The target is an SRPBCC family protein from Mycobacteroides abscessus: MVTSTVARVPVAAPAGVLWEVLAQHEQMTDWFPARKVRLERAGKPERNGVGAIRAIHTLGPAAREEIIAYEPTRLIAYRLLSGLPFRDYQGQAEAAPHPDGCTLTWTISFTEIIPGSRVIVAAMARRLAKGAAREAERLHSQTAC

The starting design is a 67-residue minibinder: MLTEEEREVAKEIFRRAVEKYGPEAEAKFYALLDAAKKAFKNVDDPDDYLLDAIIAFFIFIYKKEYS

The predicted pose of the binder on its target:
């Protein structure tokens, strides 16, 4: 069964600051619980852009994700290659700027295999969105001083 | 961090796996929970460990049911 979930959070930081959080794959451990994130393959023409493969090491096999869209300050999208039991898994993080900062929208779609996994993935999407937003706000507060 | 619904769904996934696969599933889940606590030292939300454990637990379930 194909399903999707959307997490939307306000970010008290400019979209450009949020972008640095989203685009710096190997620094993901600063805001997401992972042992290590390794850039298995660099993208072209941008190292962290389309074609990059990031290996996210948590508790099980590394979740290997390929970057499939890369629009600086606006949007990054990825697809799961291996490491988790989700089929057709894609994620997207998009920033919409406004006077008070930006709004982060994190969308994950996949084919549900294990009953109830849609609810768990929704919680993960929310963790990703809130974690990235908090990190962007932390960085912004440091550079704004 | 987890809503009441999300926590209840995680518990139900765990209960079903233990009912179907017995003590092996229970032992695996608690090992994953312990591993999450050790691996993610800067986590301020106790529900973060549950989420980490249950996502990794899907691999155990998948191997038992679909491989």

The site is largely hydrophobic. A target helix presents V119, I120, A123 and M124, with R126 and R127 adding positive charge, and nearby loops contribute P33, A34, L59, P85 and I114. The binder meets it with helices 1 and 3 and the loop before helix 3. Every structure and binding effect here is computed, not measured.

## Mutant 1

I54L with I61V, both in helix 3, gives what is predicted to be a much worse binder. The new side chains still reach target I120 and I114, respectively, but binder V9 loses target I120 and binder F58 loses target F86. Small shape changes may be enough to disturb neighboring packing.

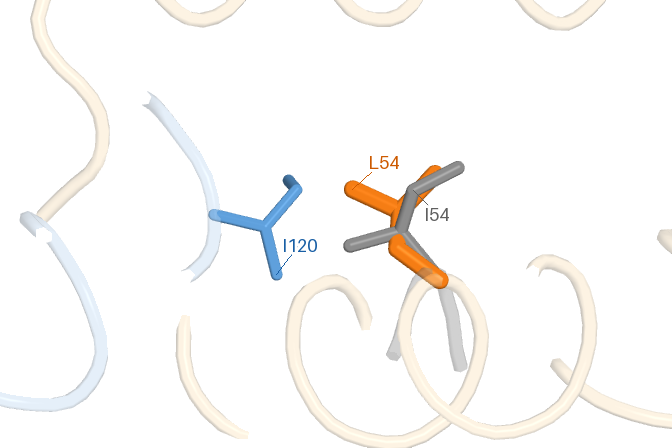
I54L beside target I120, with the old side chain gray, the new one orange and target residues blue. Each close-up shows one of several predicted models, with close polar atoms joined by dashes; the text follows the consensus of the predictions, so the two can differ.

## Mutant 2

Once L32M and L51M are in the sequence, predicted affinity is far lower. Position 32 only grazes target L59 either way, and M51 keeps leucine's partners, target A123, M124 and R127. Binder E6, V9 and I55 each lose a contact on that helix, suggesting a poorer overall fit.

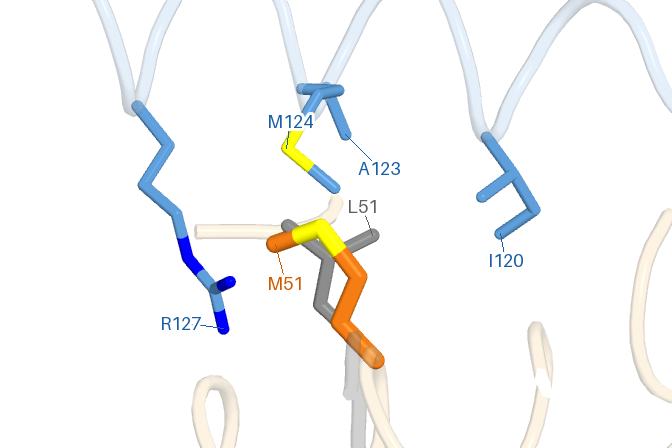
L51M with target A123, M124 and R127.

## Mutant 3

In silico, I13L with A35V should lower affinity sharply. In helix 1, I13 rests on target G116, whereas leucine merely brushes target I120. Glycine leaves backbone exposed, and isoleucine may cover it better. In helix 2, V35 gives up alanine's marginal contact with target L59.

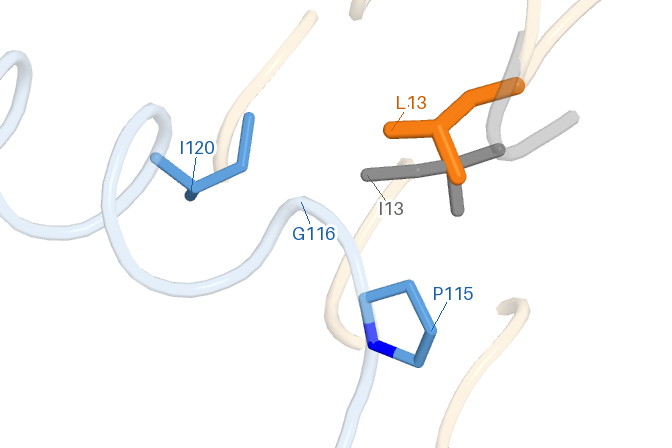
I13L with target P115, G116 and I120.

## Mutant 4

Swapped into the running best, A10F and Y66V severely impair modelled binding. Phenylalanine gets no more purchase on target I120 than alanine does. At the end of helix 3, valine seems too short to replace the tyrosine ring against target I113.

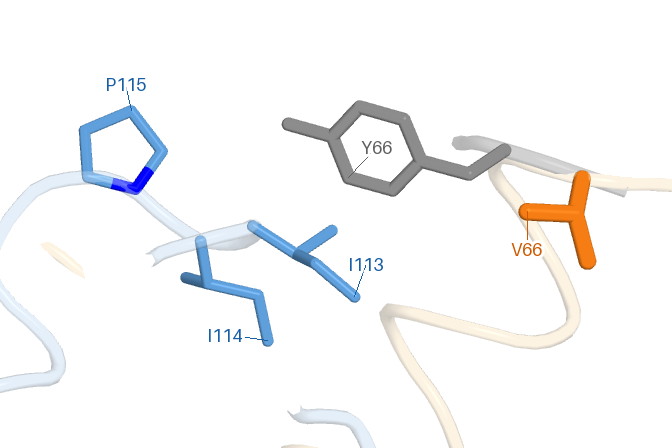
Y66V near target I113 and I114.

## Mutant 5

Under F40V, L51F, D52E and F58Y, the interface is expected to become much weaker. V40 abandons the target patch of P33, A34, T58 and L59, and E52 trades a salt bridge with target R127 for packing on target P33. F51 keeps leucine's partners. Y58 gains hydrogen bonds to the target backbone at I114 and S117 but loses I120; those bonds do not rescue the combination.

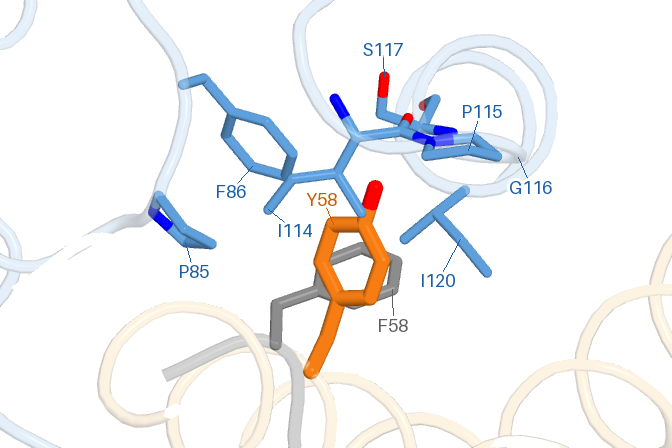
F58Y among target P85, F86, I114, S117 and I120.

## Mutant 6

E6Q with F58N makes a much worse binder in the prediction. Neutral Q6 still lies against target V119 and A123 but loses the salt bridge to target R126. N58 retains target I114 while releasing P85, F86, S117 and I120. Either replacement could be responsible.

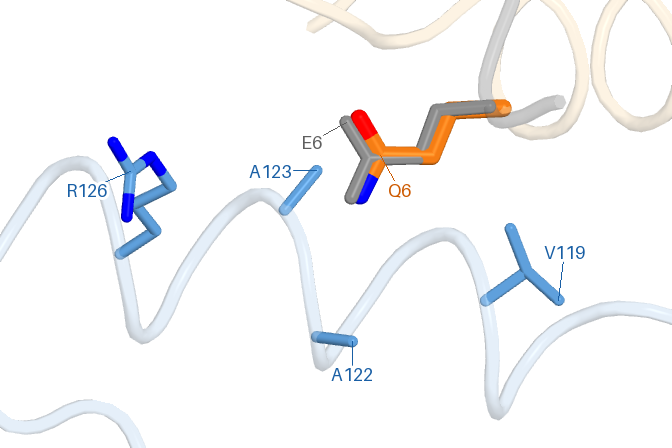
E6Q with target V119, A123 and R126.

## Mutant 7

With M1F, L2K, E6Q and R16M in place, computed affinity drops steeply. The complex is too uncertain to read new contacts from. Binder M1 and E6 both engage target R126 in the running best, so removing an acid and adding a lysine near that arginine is one plausible cost.

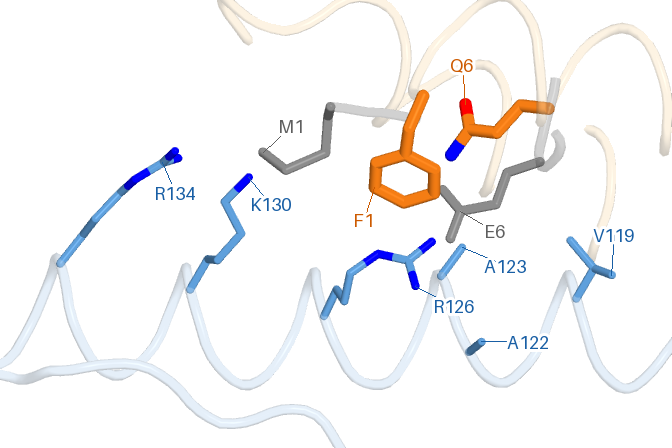
E6Q and M1F near target V119, A123 and R126.

## Mutant 8

In silico, M1N with L2W should reduce affinity. N1 preserves the backbone hydrogen bond to target R126. W2 packs against target I120, whereas leucine only skims target A123 and R126, and binder I13 also gains target I120. These contacts do not explain the decline.

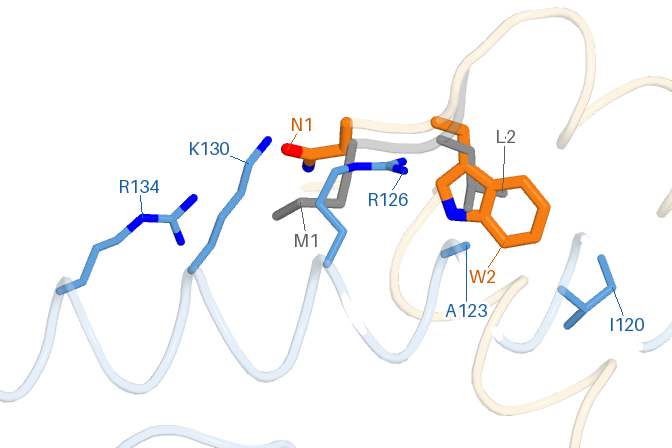
L2W and M1N with target I120, A123 and R126.

## Mutant 9

Introduced together, E5M, E6D, F58P and I59A greatly impair predicted binding. No reliable arrangement emerges. Proline lacks the backbone NH a helix needs, so P58 may distort helix 3, while alanine removes most of the side chain that meets target P61.

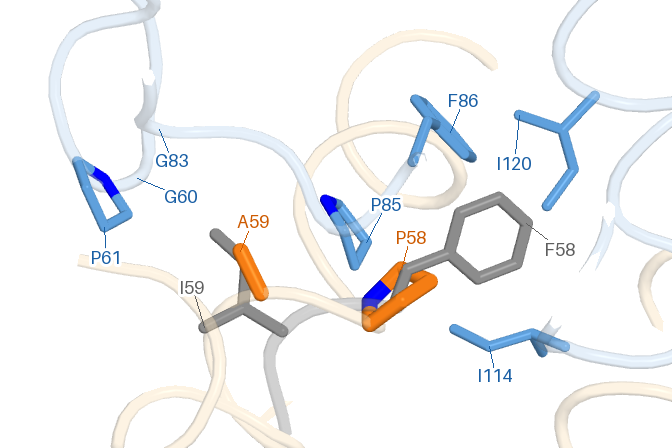
F58P and I59A near target P61, P85, F86 and I114.

## Mutant 10

Under E4A, F40L, F58Q and I59V, the modelled interface becomes stronger, and this mutant is the new running best. Position 4 stays off the target. L40 holds target P33, A34 and L59, V59 keeps target P61, and Q58 retains only target I114. Binder I13 gains target I120 and binder V43 gains target P33, so the binder may settle more comfortably. No single replacement can take credit, but a ring at 58 is evidently dispensable here.

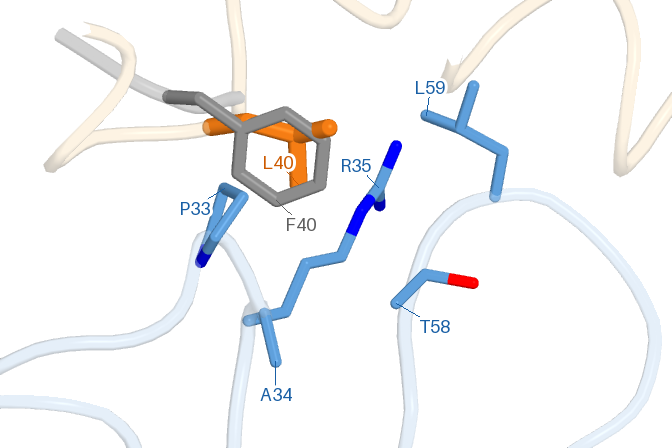
F40L against target P33, A34, T58 and L59.

## Mutant 11

E6W, A10R, R16H and I55V together yield a much poorer predicted binder. W6 keeps target A123 but forfeits the salt bridge to R126, and H16 loses arginine's hydrogen bond to the target P115 backbone. R10 finds no lasting partner, while the shorter V55 scarcely reaches target I120 and M124. Polar anchoring and hydrophobic packing both appear to suffer.

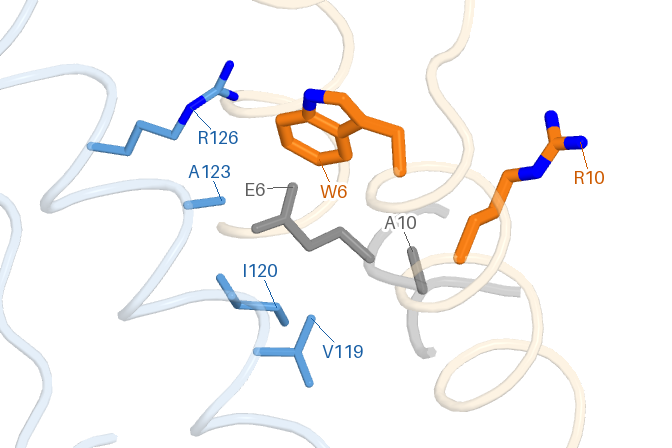
E6W and A10R near target V119, I120, A123 and R126.

## Mutant 12

Once L40Y, N42D, Q58N and Y66E are added, expected affinity is far lower. Y40 keeps leucine's partners and hydrogen-bonds to the target P33 backbone, and N58 adds target P85. However, D42 loses target T29 and W31, probably because aspartate cannot donate asparagine's hydrogen bond. E66 gives up a faint contact with target I113.

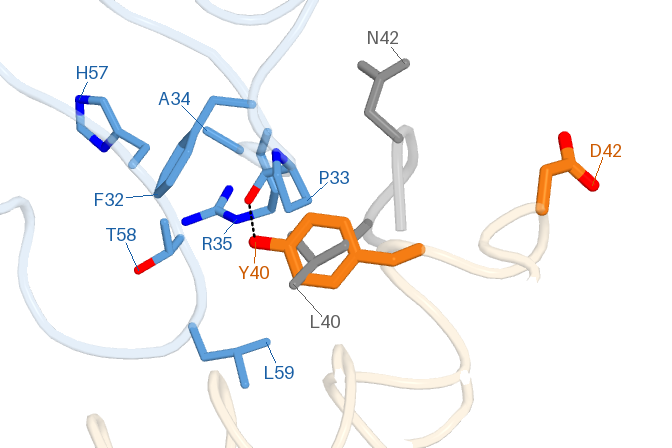
L40Y and N42D near target P33, A34 and L59.

## Mutant 13

In silico, E6D with D52A should raise affinity, and both carry into the running best. D6 sheds its packing on target V119 and A123 but keeps the R126 salt bridge. A52 exchanges a salt bridge with target R127 for packing on target L59, a natural partner for a methyl group. Binder K41 and N42 gain hydrogen bonds to the target backbone at A34 and D30, respectively, suggesting a better seated loop. E6D also appears in mutant 9, so its company matters.

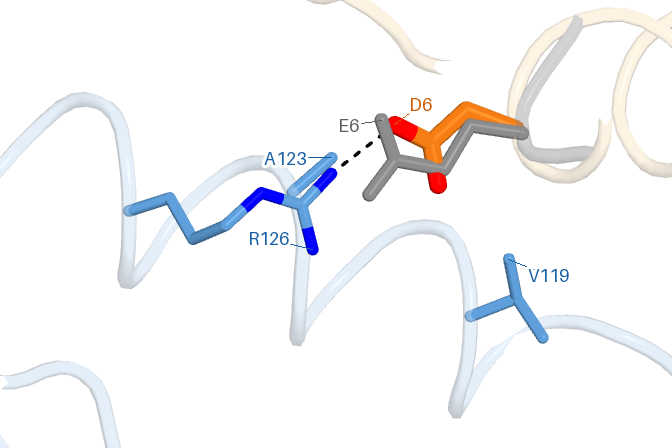
E6D with target V119, A123 and R126.

## Mutant 14

Swapped into the running best, L40G and L51R badly impair computed binding. Glycine vacates the target P33, A34, T58 and L59 patch, and neighboring binder K41 loses its backbone hydrogen bond. R51 moves from target A123 to M124 and brings a positive charge close to target R127, where repulsion is likely.

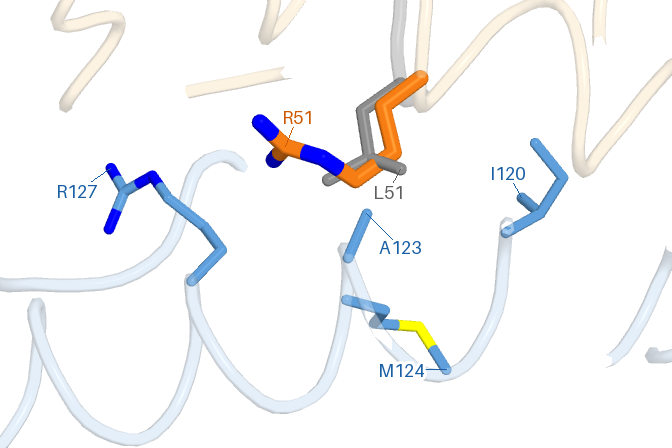
L51R with target A123, M124 and R127.

## Mutant 15

Under I13V, L51Y, Q58E and Y62H, the predicted interface becomes much weaker. V13 loses target G116 and I120, and Y51 trades target R127 for M124. E58 swaps packing on target I114 for a hydrogen bond to S117, possibly a poor bargain for a charge in greasy surroundings. H62 keeps target P85 and I113.

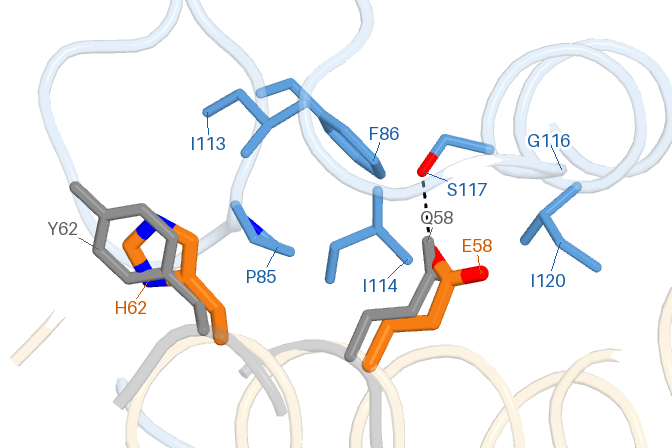
Q58E and Y62H with target P85, I113, I114 and S117.

## Mutant 16

R16Y, A36L, D48A and L51I give what is expected to be a much worse binder. Its placement is unreliable, so only the old contacts offer clues. A48 cannot keep the salt bridge to target R127, Y16 replaces the donor to the target P115 backbone, and L36 may crowd target L59. I51 also reshapes the side chain facing target A123.

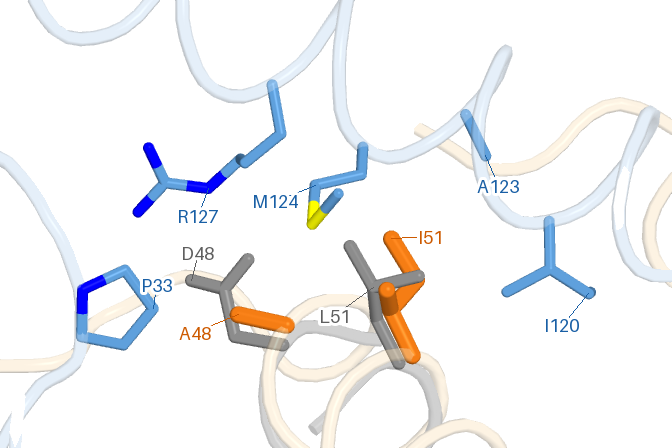
L51I and D48A near target P33, A123 and R127.

## The resulting design

The best design overall is mutant 13, which carries E4A, E6D, F40L, D52A, F58Q and I59V. It is predicted to bind better than the start, with a confidently modelled interface.

Its sequence is: MLTAEDREVAKEIFRRAVEKYGPEAEAKFYALLDAAKKALKNVDDPDDYLLAAIIAFQVFIYKKEYS

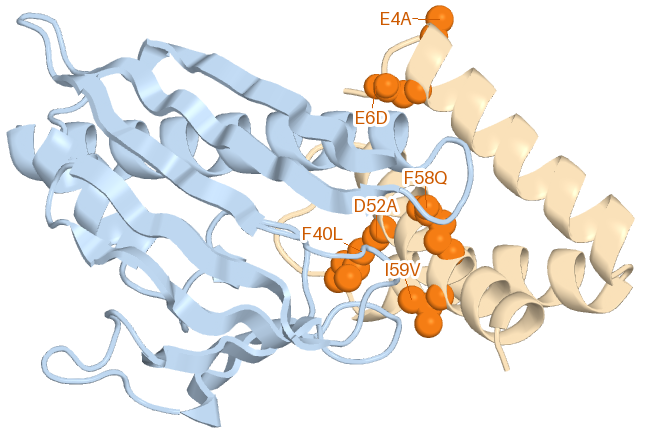
The final complex, with the target pale blue, the binder pale orange and side chains that differ from the start as orange spheres.

## What this target wants

The predictions favor an aliphatic face over target G116 to M124, built from binder V9, I13, L51, I54 and I55. Every mutant altering 13, 51, 54 or 55 fares much worse, although always alongside other replacements. In the target's loop region, the favored arrangement is binder L40 on target P33, A34 and L59, with alanines at binder 36, 52 and 56 around that same leucine. Binder Q58, V59, I61, Y62 and Y66 cover target P61, P85, I113 and I114.

Around this packing, the models favor acids facing arginines: binder D6 for target R126, D48 for R127, and D44 for R127 and R134. Binder R16 and N42 supply hydrogen bonds to the target backbone.

The predictions argue against losing the acid at binder 6, shrinking 40 to valine or glycine, placing positive charge at 51 and putting proline in helix 3. Extra bulk or an added hydrogen bond does not by itself promise better predicted binding.